# Designing a nanobody against translation machinery-associated protein 16

The target is translation machinery-associated protein 16 from Aulographales, possibly just one domain of it.

Target sequence: MPASTRVHKVQKQIHKKKGSKISALHANSRDSQRLQRASARDDKLSRQTVLKNKLNQPYIHRISYILSALPAEATILSIPQTQDVLATYLCRHDAELESEKTSRRPGRPASSREAQLKKIRDSEEKEYNSGFWIPDLGDADNVAKFRNWGGTWGGLSVLKFVRITTDGKRLDSSFPPGGKS

Starting nanobody, numbered sequentially along the chain: QVQLVESGGGLVQAGDSLRVSCAGSGFTFSNYFMGWFRQAPGKEREFVASILLRRLPYYADSVRGRFTISRDNAESMMYLQMNSLKPEDTAVYYCAARDLLDFGENPRGDFAYWGQGTQVTVSS

Computed backbone of the complex, before any changes:
């Protein structure tokens, strides 16, 4: 749960217990200080959680796409089949990128959206050249576990991961990404 | 807006072949999981075949080995080659599409976009 939801629950519980006496608790600075300290700690935890979720979202999106692209009867995908899925995924913004380019006057700077999409495309191409991080689709037990994944970051910890390159190499990897195999 | 238009249906004899086509417009065709469904009179619509990529077709058991699904992303076309047709293949055949980037609550089961259908009639 987000840390802001947790702070909201604590404030709601205090209001429920005390009713309109929150103003009267101003005379008891000990309760006031406890509430302020709890809120400050929860704000810090909320910011750290938001940053981690933000860093993980591109991976969640890619893994969700791969799950959506798995044929219902597939027990595994071969390396070439996996490369087809990844190539399709990397090109997902090409139509929007072309539209942004053709609607812009020649010589003008890229729009904010165009720059964002270009950055995503370049980053993913760079990763794919050295090894695109995905669940291991060549292992039938891992694919079966993957089909049961509920879309959460923590739920990925039970899966085996690999890196697949544009030239078809398979390298063992880990959860979270960035581990060596 | 997504549009799907089927063509190529007709009346054929049992044992004949027929090819139906689906033209897609208003979307990036390669980003879509594509499929064929059919509905006979008085029956529920049933799955026939689906395809993500040239190497990832999937078929209902009743048509496996007789039907071949294919797609041409450059032309925004999907095809269903139907060989060894039987009277029980008589149905309206529907083209269907699902956005691969829309992971919703049921990303594997629900096709969101449908054509008007093309009639295939196989006489005995």
């Amino acid at each position: 749960m987000p840390a802001s939801t947790r702070v909201h629950k604590v404030q709601k519980q205090i209001h429920k217990k005390k009713g309109s006496k929150i103003s009267a608790l101003h005379a008891n600075s000990r309760d006031s200080q406890r509430l302020q300290r709890a809120s400050a700690r929860d704000d810090k935890l909320s910011r750290q959680t938001v940053l981690k979720n933000k860093l993980n979202q591109p991976y969640i999106h890619r893994i969700s796409y791969i799950l959506s692209a798995l044929p219902a009867e597939a027990t595994i995908l071969s390396i070439p089949q996996t490369q087809d899925v990844l190539a399709t995924y990397l090109c997902r913004h090409d139509a929007e990128l072309e539209s942004e380019k053709t609607s812009r006057r020649p010589g003008r700077p890229a729009s904010s959206r165009e720059a964002q999409l270009k950055k995503i495309r370049d980053s993913e191409e760079k990763e794919y050249n050295s090894g695109f991080w995905i669940p291991d689709l060549g292992d039938a037990d891992n694919v079966a576990k993957f089909r049961n994944w509920g879309g959460t970051w923590g739920g990925l910890s039970v899966l085996k991961f690999v890196r697949i390159t544009t030239d078809g190499k398979r390298l063992d990897s880990s959860f979270p990404p960035g581990g060596k195999s | 807006q997504v549009q799907l238009v089927e063509s190529g249906g007709g009346l054929v004899q049992a044992g004949d072949s027929l090819r139906v086509s689906c033209a897609g417009s208003g979307f990036t065709f390669s980003n879509y999981f594509m499929g064929w469904f059919r509905q006979a009179p008085g029956k529920e619509r049933e799955f026939v075949a689906s395809i993500l990529l040239r190497r990832l077709p999937y078929y209902a058991d009743s048509v496996r080995g007789r039907f071949t699904i294919s797609r041409d992303n450059a032309e925004s076309m999907m095809y269903l080659q139907m060989n060894s047709l039987k009277p029980e293949d008589t149905a309206v055949y529907y083209c269907a599409a699902r956005d691969l980037l829309d992971f919703g609550e049921n990303p594997r089961g629900d096709f969101a976009y449908w054509g008007q259908g093309t009639q295939v009639t196989v006489s005995s």

All structures and binding changes here are computed, not measured.

## The CDR2 and CDR3 loops

The way I see it, the first candidate, with binder mutations Leu52Ile, Arg55Asn and Arg108Tyr, is a predicted loss for binding. In the starting design, Arg55 forms a salt bridge with target Asp84, while Leu52 and Arg108 only graze the target. Neutral asparagine cannot keep that charge pairing, but with three changes and no reliable pose, the cause stays open.

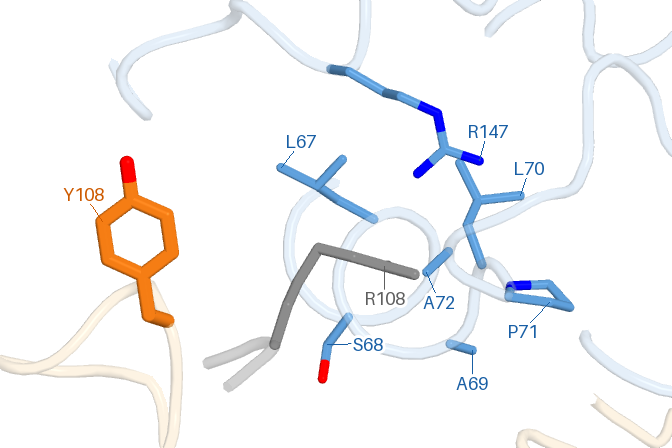
Arg108Tyr overlaid on the earlier pose near target Leu67, Leu70 and Arg147, with the old side chain gray, the new one orange and target residues blue. The close-ups each come from a single predicted structure, whose polar contacts are dashed; some don't hold up in repeat predictions, and the text doesn't count them.

Next to the working design, still the starting sequence, Pro57Thr is predicted to bind worse. This CDR2 proline has no steady contact with the target, and the variant cannot be placed with confidence, so contacts do not explain the result.

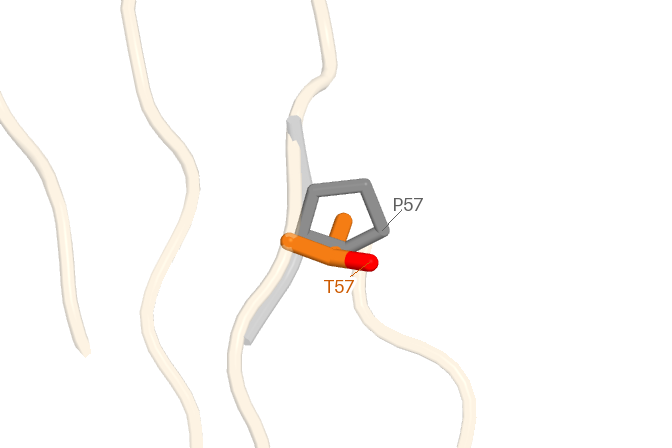
Pro57Thr overlaid on the earlier pose, with no target residue close enough to draw.

The Phe103Asn variant is one to drop, with weaker predicted binding. In CDR3, Phe103 lies against His61, Ser64, Tyr65 and Ser68 along a target helix. The variant's pose is uncertain, but a small polar amide probably cannot replace the broad surface of the ring.

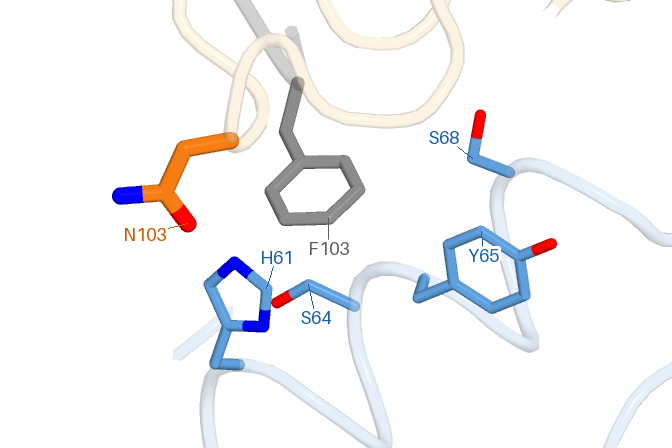
Phe103Asn overlaid on the earlier pose beside target His61, Ser64, Tyr65 and Ser68.

For Leu53Ser, Arg55Ser and Pro107Gly together, predicted affinity improves, and this becomes the working design. Position 55 trades its salt bridge for a hydrogen bond to the same target Asp84. Leu53 rested on that aspartate, whereas Ser53 only brushes it and target Thr88. Gly107, like the proline, makes light contact near target Ser68.

Small hydroxyl groups may suit the carboxylate's surroundings, and glycine may let CDR3 relax, but no mutation can be credited alone. The gain comes even though binder Leu100 leaves target Ala69 and binder Asp61 approaches the like-charged target Glu73.

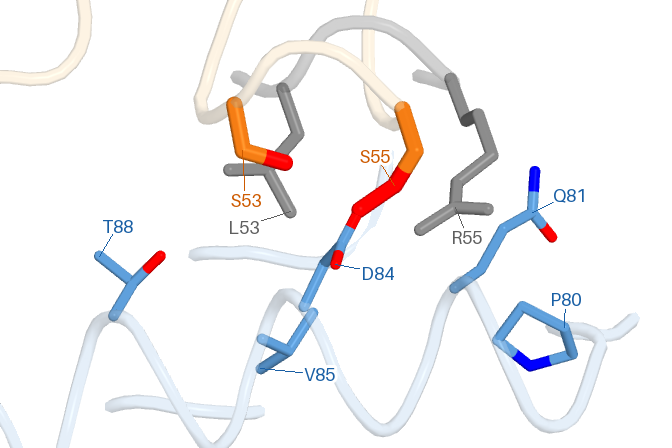
Arg55Ser and Leu53Ser near target Gln81, Asp84 and Thr88.

The candidate with Asn31Gly, Tyr58Pro and Asn106Ser is classed as strongly affinity-lowering in the prediction, and is set aside. Tyr58 lies across the target loop of Pro71, Ala72 and Glu73 and hydrogen-bonds to Glu73, while both asparagines touch the target only lightly. Proline lacks the aromatic ring and hydroxyl, making it a plausible cause, though no dependable pose confirms this.

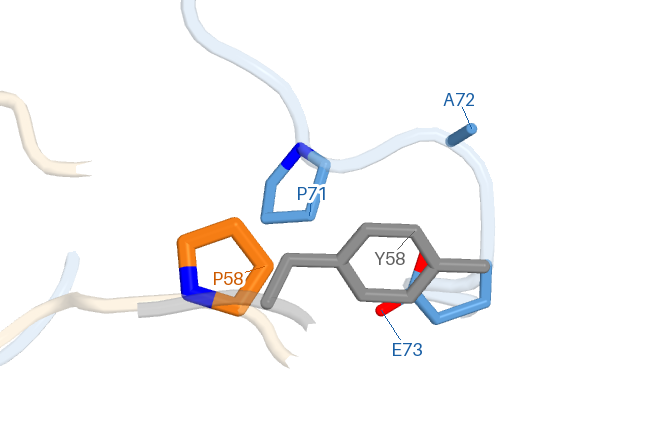
Tyr58Pro beside target Pro71, Ala72 and Glu73.

## CDR2 and the target helix carrying Asp84

I read Ser55Gly as a loss for predicted binding. The hydrogen bond to target Asp84 disappears, and glycine makes no steady contact. Binder Arg54, Leu56 and Leu100 pick up packing on target Ala87, Asp84 and Thr88 respectively, but Leu100 leaves target Tyr65. The serine hydroxyl seems worth keeping, so Ser55 stays.

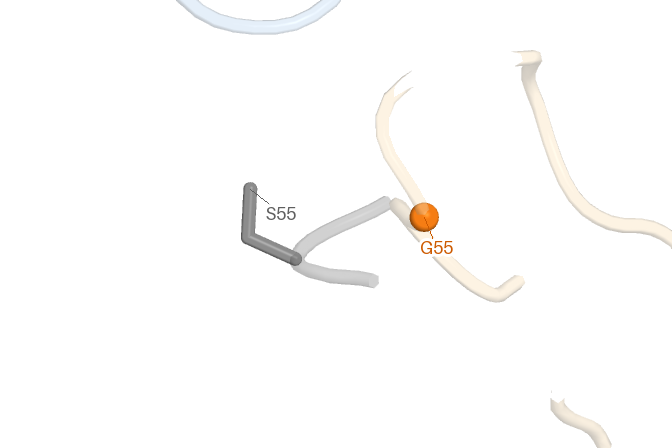
Ser55Gly, with the old binder overlaid on the new pose and no target residue close enough to draw.

Compared with the working design, Leu52Glu is expected to bind far worse. Leu52 sits against target Val85, a nonpolar pairing. The variant has no trustworthy pose, but a carboxylate here would probably give up water without finding a compensating partner.

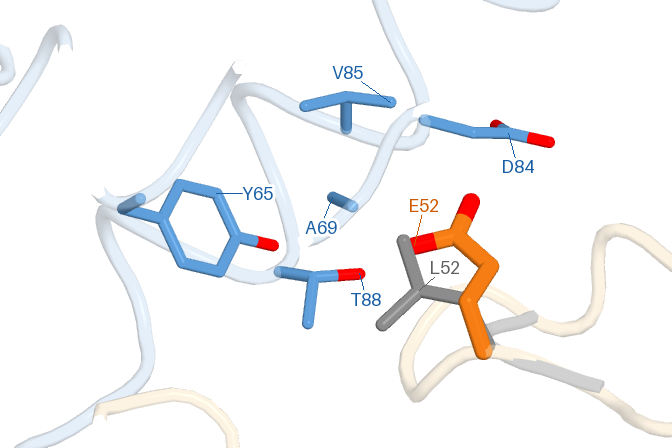
Leu52Glu overlaid on the earlier pose near target Ala69, Asp84 and Val85.

The Phe33Asp, Ser55Arg and Leu56Phe variant is dropped, with much weaker modelled binding and no settled pose. Phe33 in CDR1 has no steady target contact, Ser55 hydrogen-bonds to target Asp84, and Leu56 rests on target Gln81 and Val85. Two larger side chains may crowd CDR2, or the new charge may disturb the binder itself. Arginine was accommodated at 55 in the starting design, so it need not be the cause.

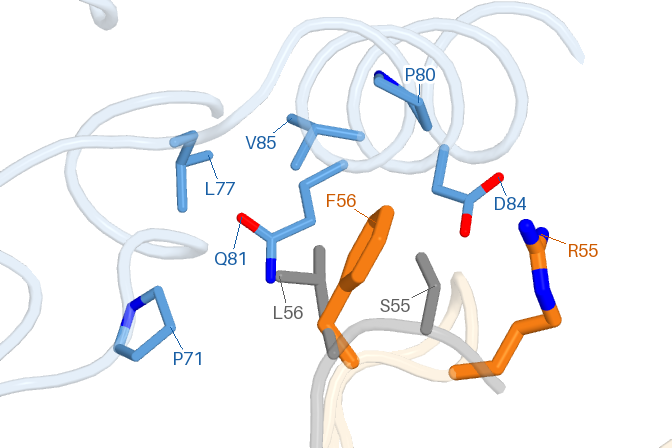
Leu56Phe and Ser55Arg overlaid on the earlier pose near target Gln81, Asp84 and Val85.

With Leu52Gly, predicted affinity falls sharply and the binder is no longer confidently placed. Glycine removes the side chain that met target Val85 without adding charge. Taken with the glutamate result, this suggests a need for nonpolar bulk, whether to touch the target or to support the loop.

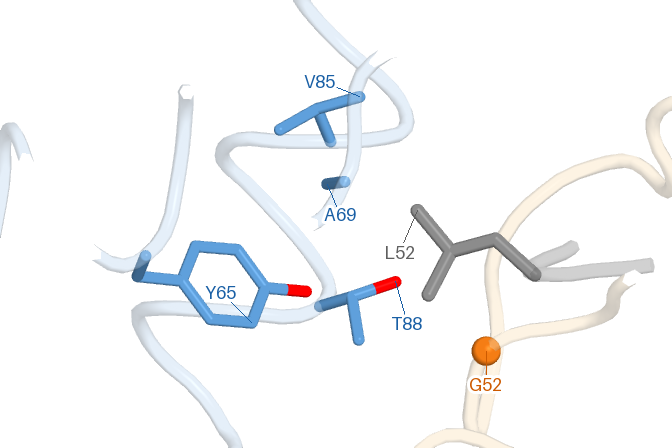
Leu52Gly near target Tyr65, Ala69, Val85 and Thr88.

## The loops around target Tyr65 and Pro71

The combination of Leu56Gly, Leu100Tyr and Leu101Trp is predicted to lower affinity greatly, and is not kept. The three leucines cover target Gln81 and Val85, Tyr65, and Arg92 respectively. The candidate strips one side chain from CDR2 and adds two large rings to CDR3. Either lost packing or crowding could matter, and the uncertain pose cannot separate them.

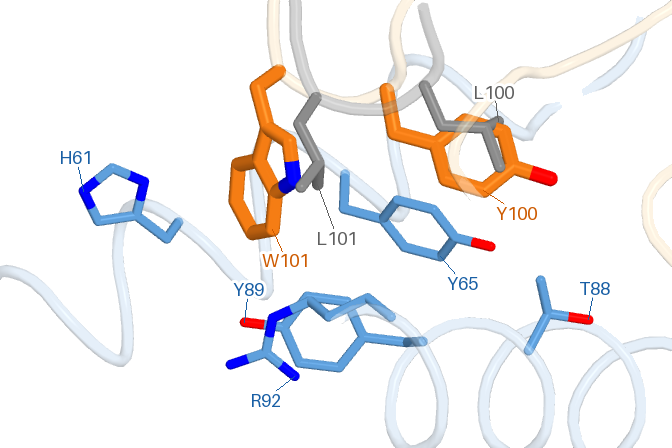
Leu101Trp and Leu100Tyr near target His61, Tyr65, Tyr89 and Arg92.

As I see it, Leu56Pro, Tyr58Arg and Gly107Phe amount to a large predicted loss, again without a credible pose. They replace the leucine on target Gln81 and Val85, the tyrosine on the target's Pro71 loop, and the glycine beside target Leu67 and Ser68. Arginine could in principle pair with target Glu73, but any such benefit fails to rescue this combination.

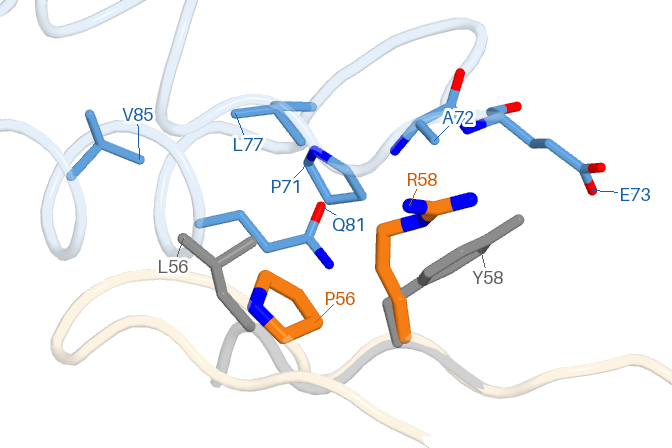
Tyr58Arg and Leu56Pro overlaid on the earlier pose near target Pro71, Glu73, Gln81 and Val85.

Next to the working design, Leu101Phe is predicted to bind far better, and it is carried forward. Leucine packed only against target Arg92, whereas phenylalanine also reaches target His61, Tyr65 and Tyr89. The flat ring appears to fill an aromatic-lined site that leucine left partly empty, and here the gain belongs to a single mutation.

Elsewhere, binder Arg98 gains a hydrogen bond to target Ser68, Leu100 regains target Ala69, and binder Asp61 no longer sits close to target Glu73.

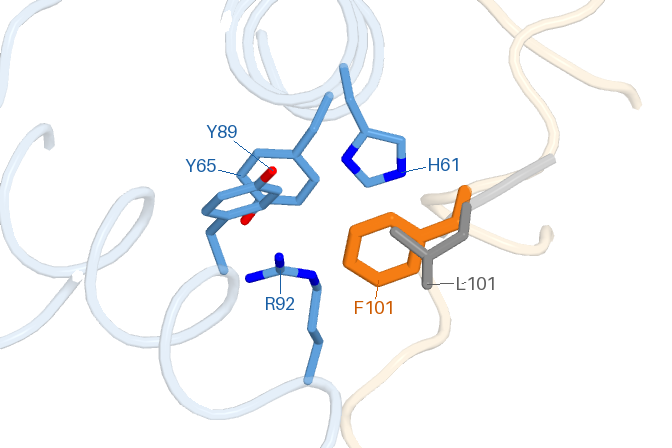
Leu101Phe among target His61, Tyr65, Tyr89 and Arg92.

## CDR3 at target Ser68, and the supporting loops

The Tyr32Phe, Arg54Ile and Leu100Pro variant is one to drop, with far weaker predicted binding. Position 32 makes no steady contact before or after, and Ile54 gains only a faint touch on target Asp84. Pro100 keeps leucine's packing on target Tyr65 and its backbone hydrogen bond to target Ser68, but loses target Ala69.

The pose also shifts, separating binder Leu52 from target Val85 and breaking the backbone hydrogen bond between binder Gly107 and target Ser68. Proline may distort CDR3, although it is not tested alone.

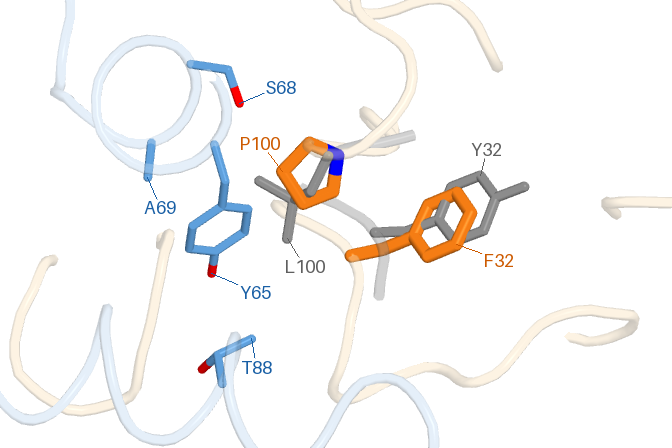
Leu100Pro and Tyr32Phe near target Tyr65, Ser68, Ala69 and Thr88.

For Arg98Gln, Phe103Val and Gly107Phe, computed affinity worsens greatly, so the working design stands. All three original residues meet target Ser68: Arg98 hydrogen-bonds to its side chain and backbone, Phe103 packs over it, and Gly107 bonds to it backbone to backbone. No firm pose emerges, but a shorter donor, a missing ring and added bulk could each upset this cluster.

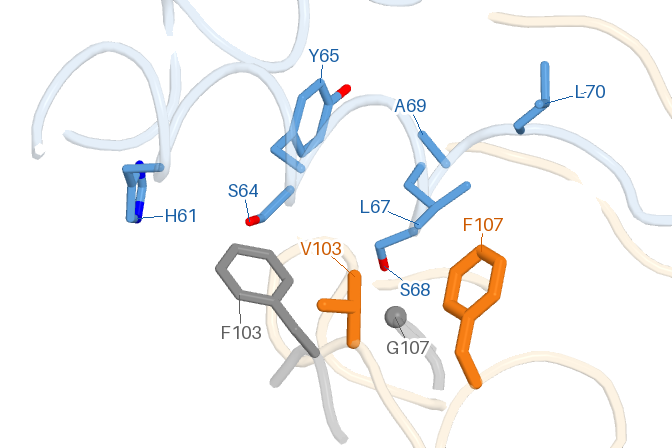
Phe103Val and Gly107Phe overlaid on the earlier pose near target His61, Tyr65, Leu67 and Ser68.

The candidate with Phe33Ile, Arg54Ile and Pro57Thr is predicted to enhance affinity and becomes the working design. The contacts do not explain why. None of the new residues touches the target steadily, Phe33's slight contact with target Ala69 goes, and binder Leu52 and Tyr58 lose packing on target Val85 and Pro71 respectively. Pro57Thr alone was unfavorable in the starting design, so its effect may depend on context, or the other mutations may outweigh it.

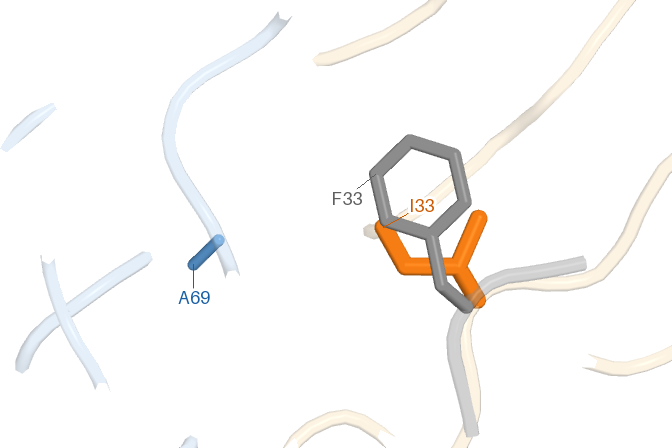
Phe33Ile near target Ala69.

To my eye, Asn31Asp, Tyr58Lys and Phe103Thr are a large loss for predicted binding, and the binder adopts a different pose. Asn31 packed on target Arg92 and hydrogen-bonded to its backbone, whereas Asp31 bonds to target Gln57. Position 58 leaves target Glu73 and only skims target Arg147, Asn148 and Trp149. Thr103 has no steady contact. Removing two aromatic anchors plausibly frees the binder to move.

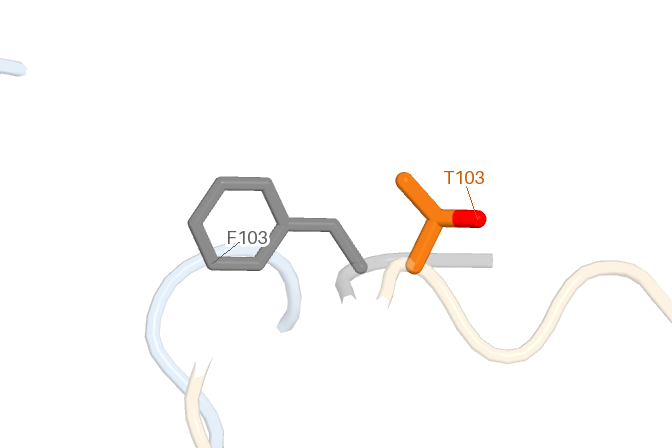
Phe103Thr, with the old binder overlaid on the new pose and no target residue close enough to draw.

## The whole interface

The best design carries Phe33Ile, Leu53Ser, Arg54Ile, Arg55Ser, Pro57Thr, Leu101Phe and Pro107Gly. It is predicted to bind far better than the starting nanobody, with a confidently modelled interface.

Final sequence: QVQLVESGGGLVQAGDSLRVSCAGSGFTFSNYIMGWFRQAPGKEREFVASILSISLTYYADSVRGRFTISRDNAESMMYLQMNSLKPEDTAVYYCAARDLFDFGENGRGDFAYWGQGTQVTVSS

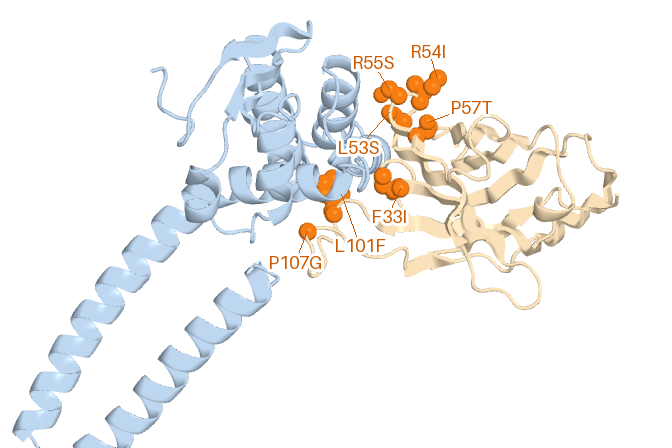
The final complex, with the target pale blue, the binder pale orange and side chains that differ from the start shown as orange spheres.

The predictions favor two phenylalanines in CDR3: Phe101 among target His61, Tyr65, Tyr89 and Arg92, and Phe103 along the helix from target His61 to Ser68. Between them and the rest of the loop, Leu100 covers target Tyr65 and Ala69, and joins Arg98 and Gly107 in hydrogen-bonding to target Ser68. In CDR1, Asn31 meets target Arg92.

In CDR2, they favor small hydroxyl side chains at 53 and 55, both of which finally hydrogen-bond to target Asp84. Around these sit nonpolar Leu52 on target Ala69, Leu56 on target Pro71 and Gln81, and aromatic Tyr58 on target Glu73.

Single mutations argue against glutamate or glycine at 52, glycine at 55 and asparagine at 103. Proline at 56, 58 or 100, a positive charge at 58 and a bulky ring at 107 also look unfavorable, though that evidence comes only from combined mutations.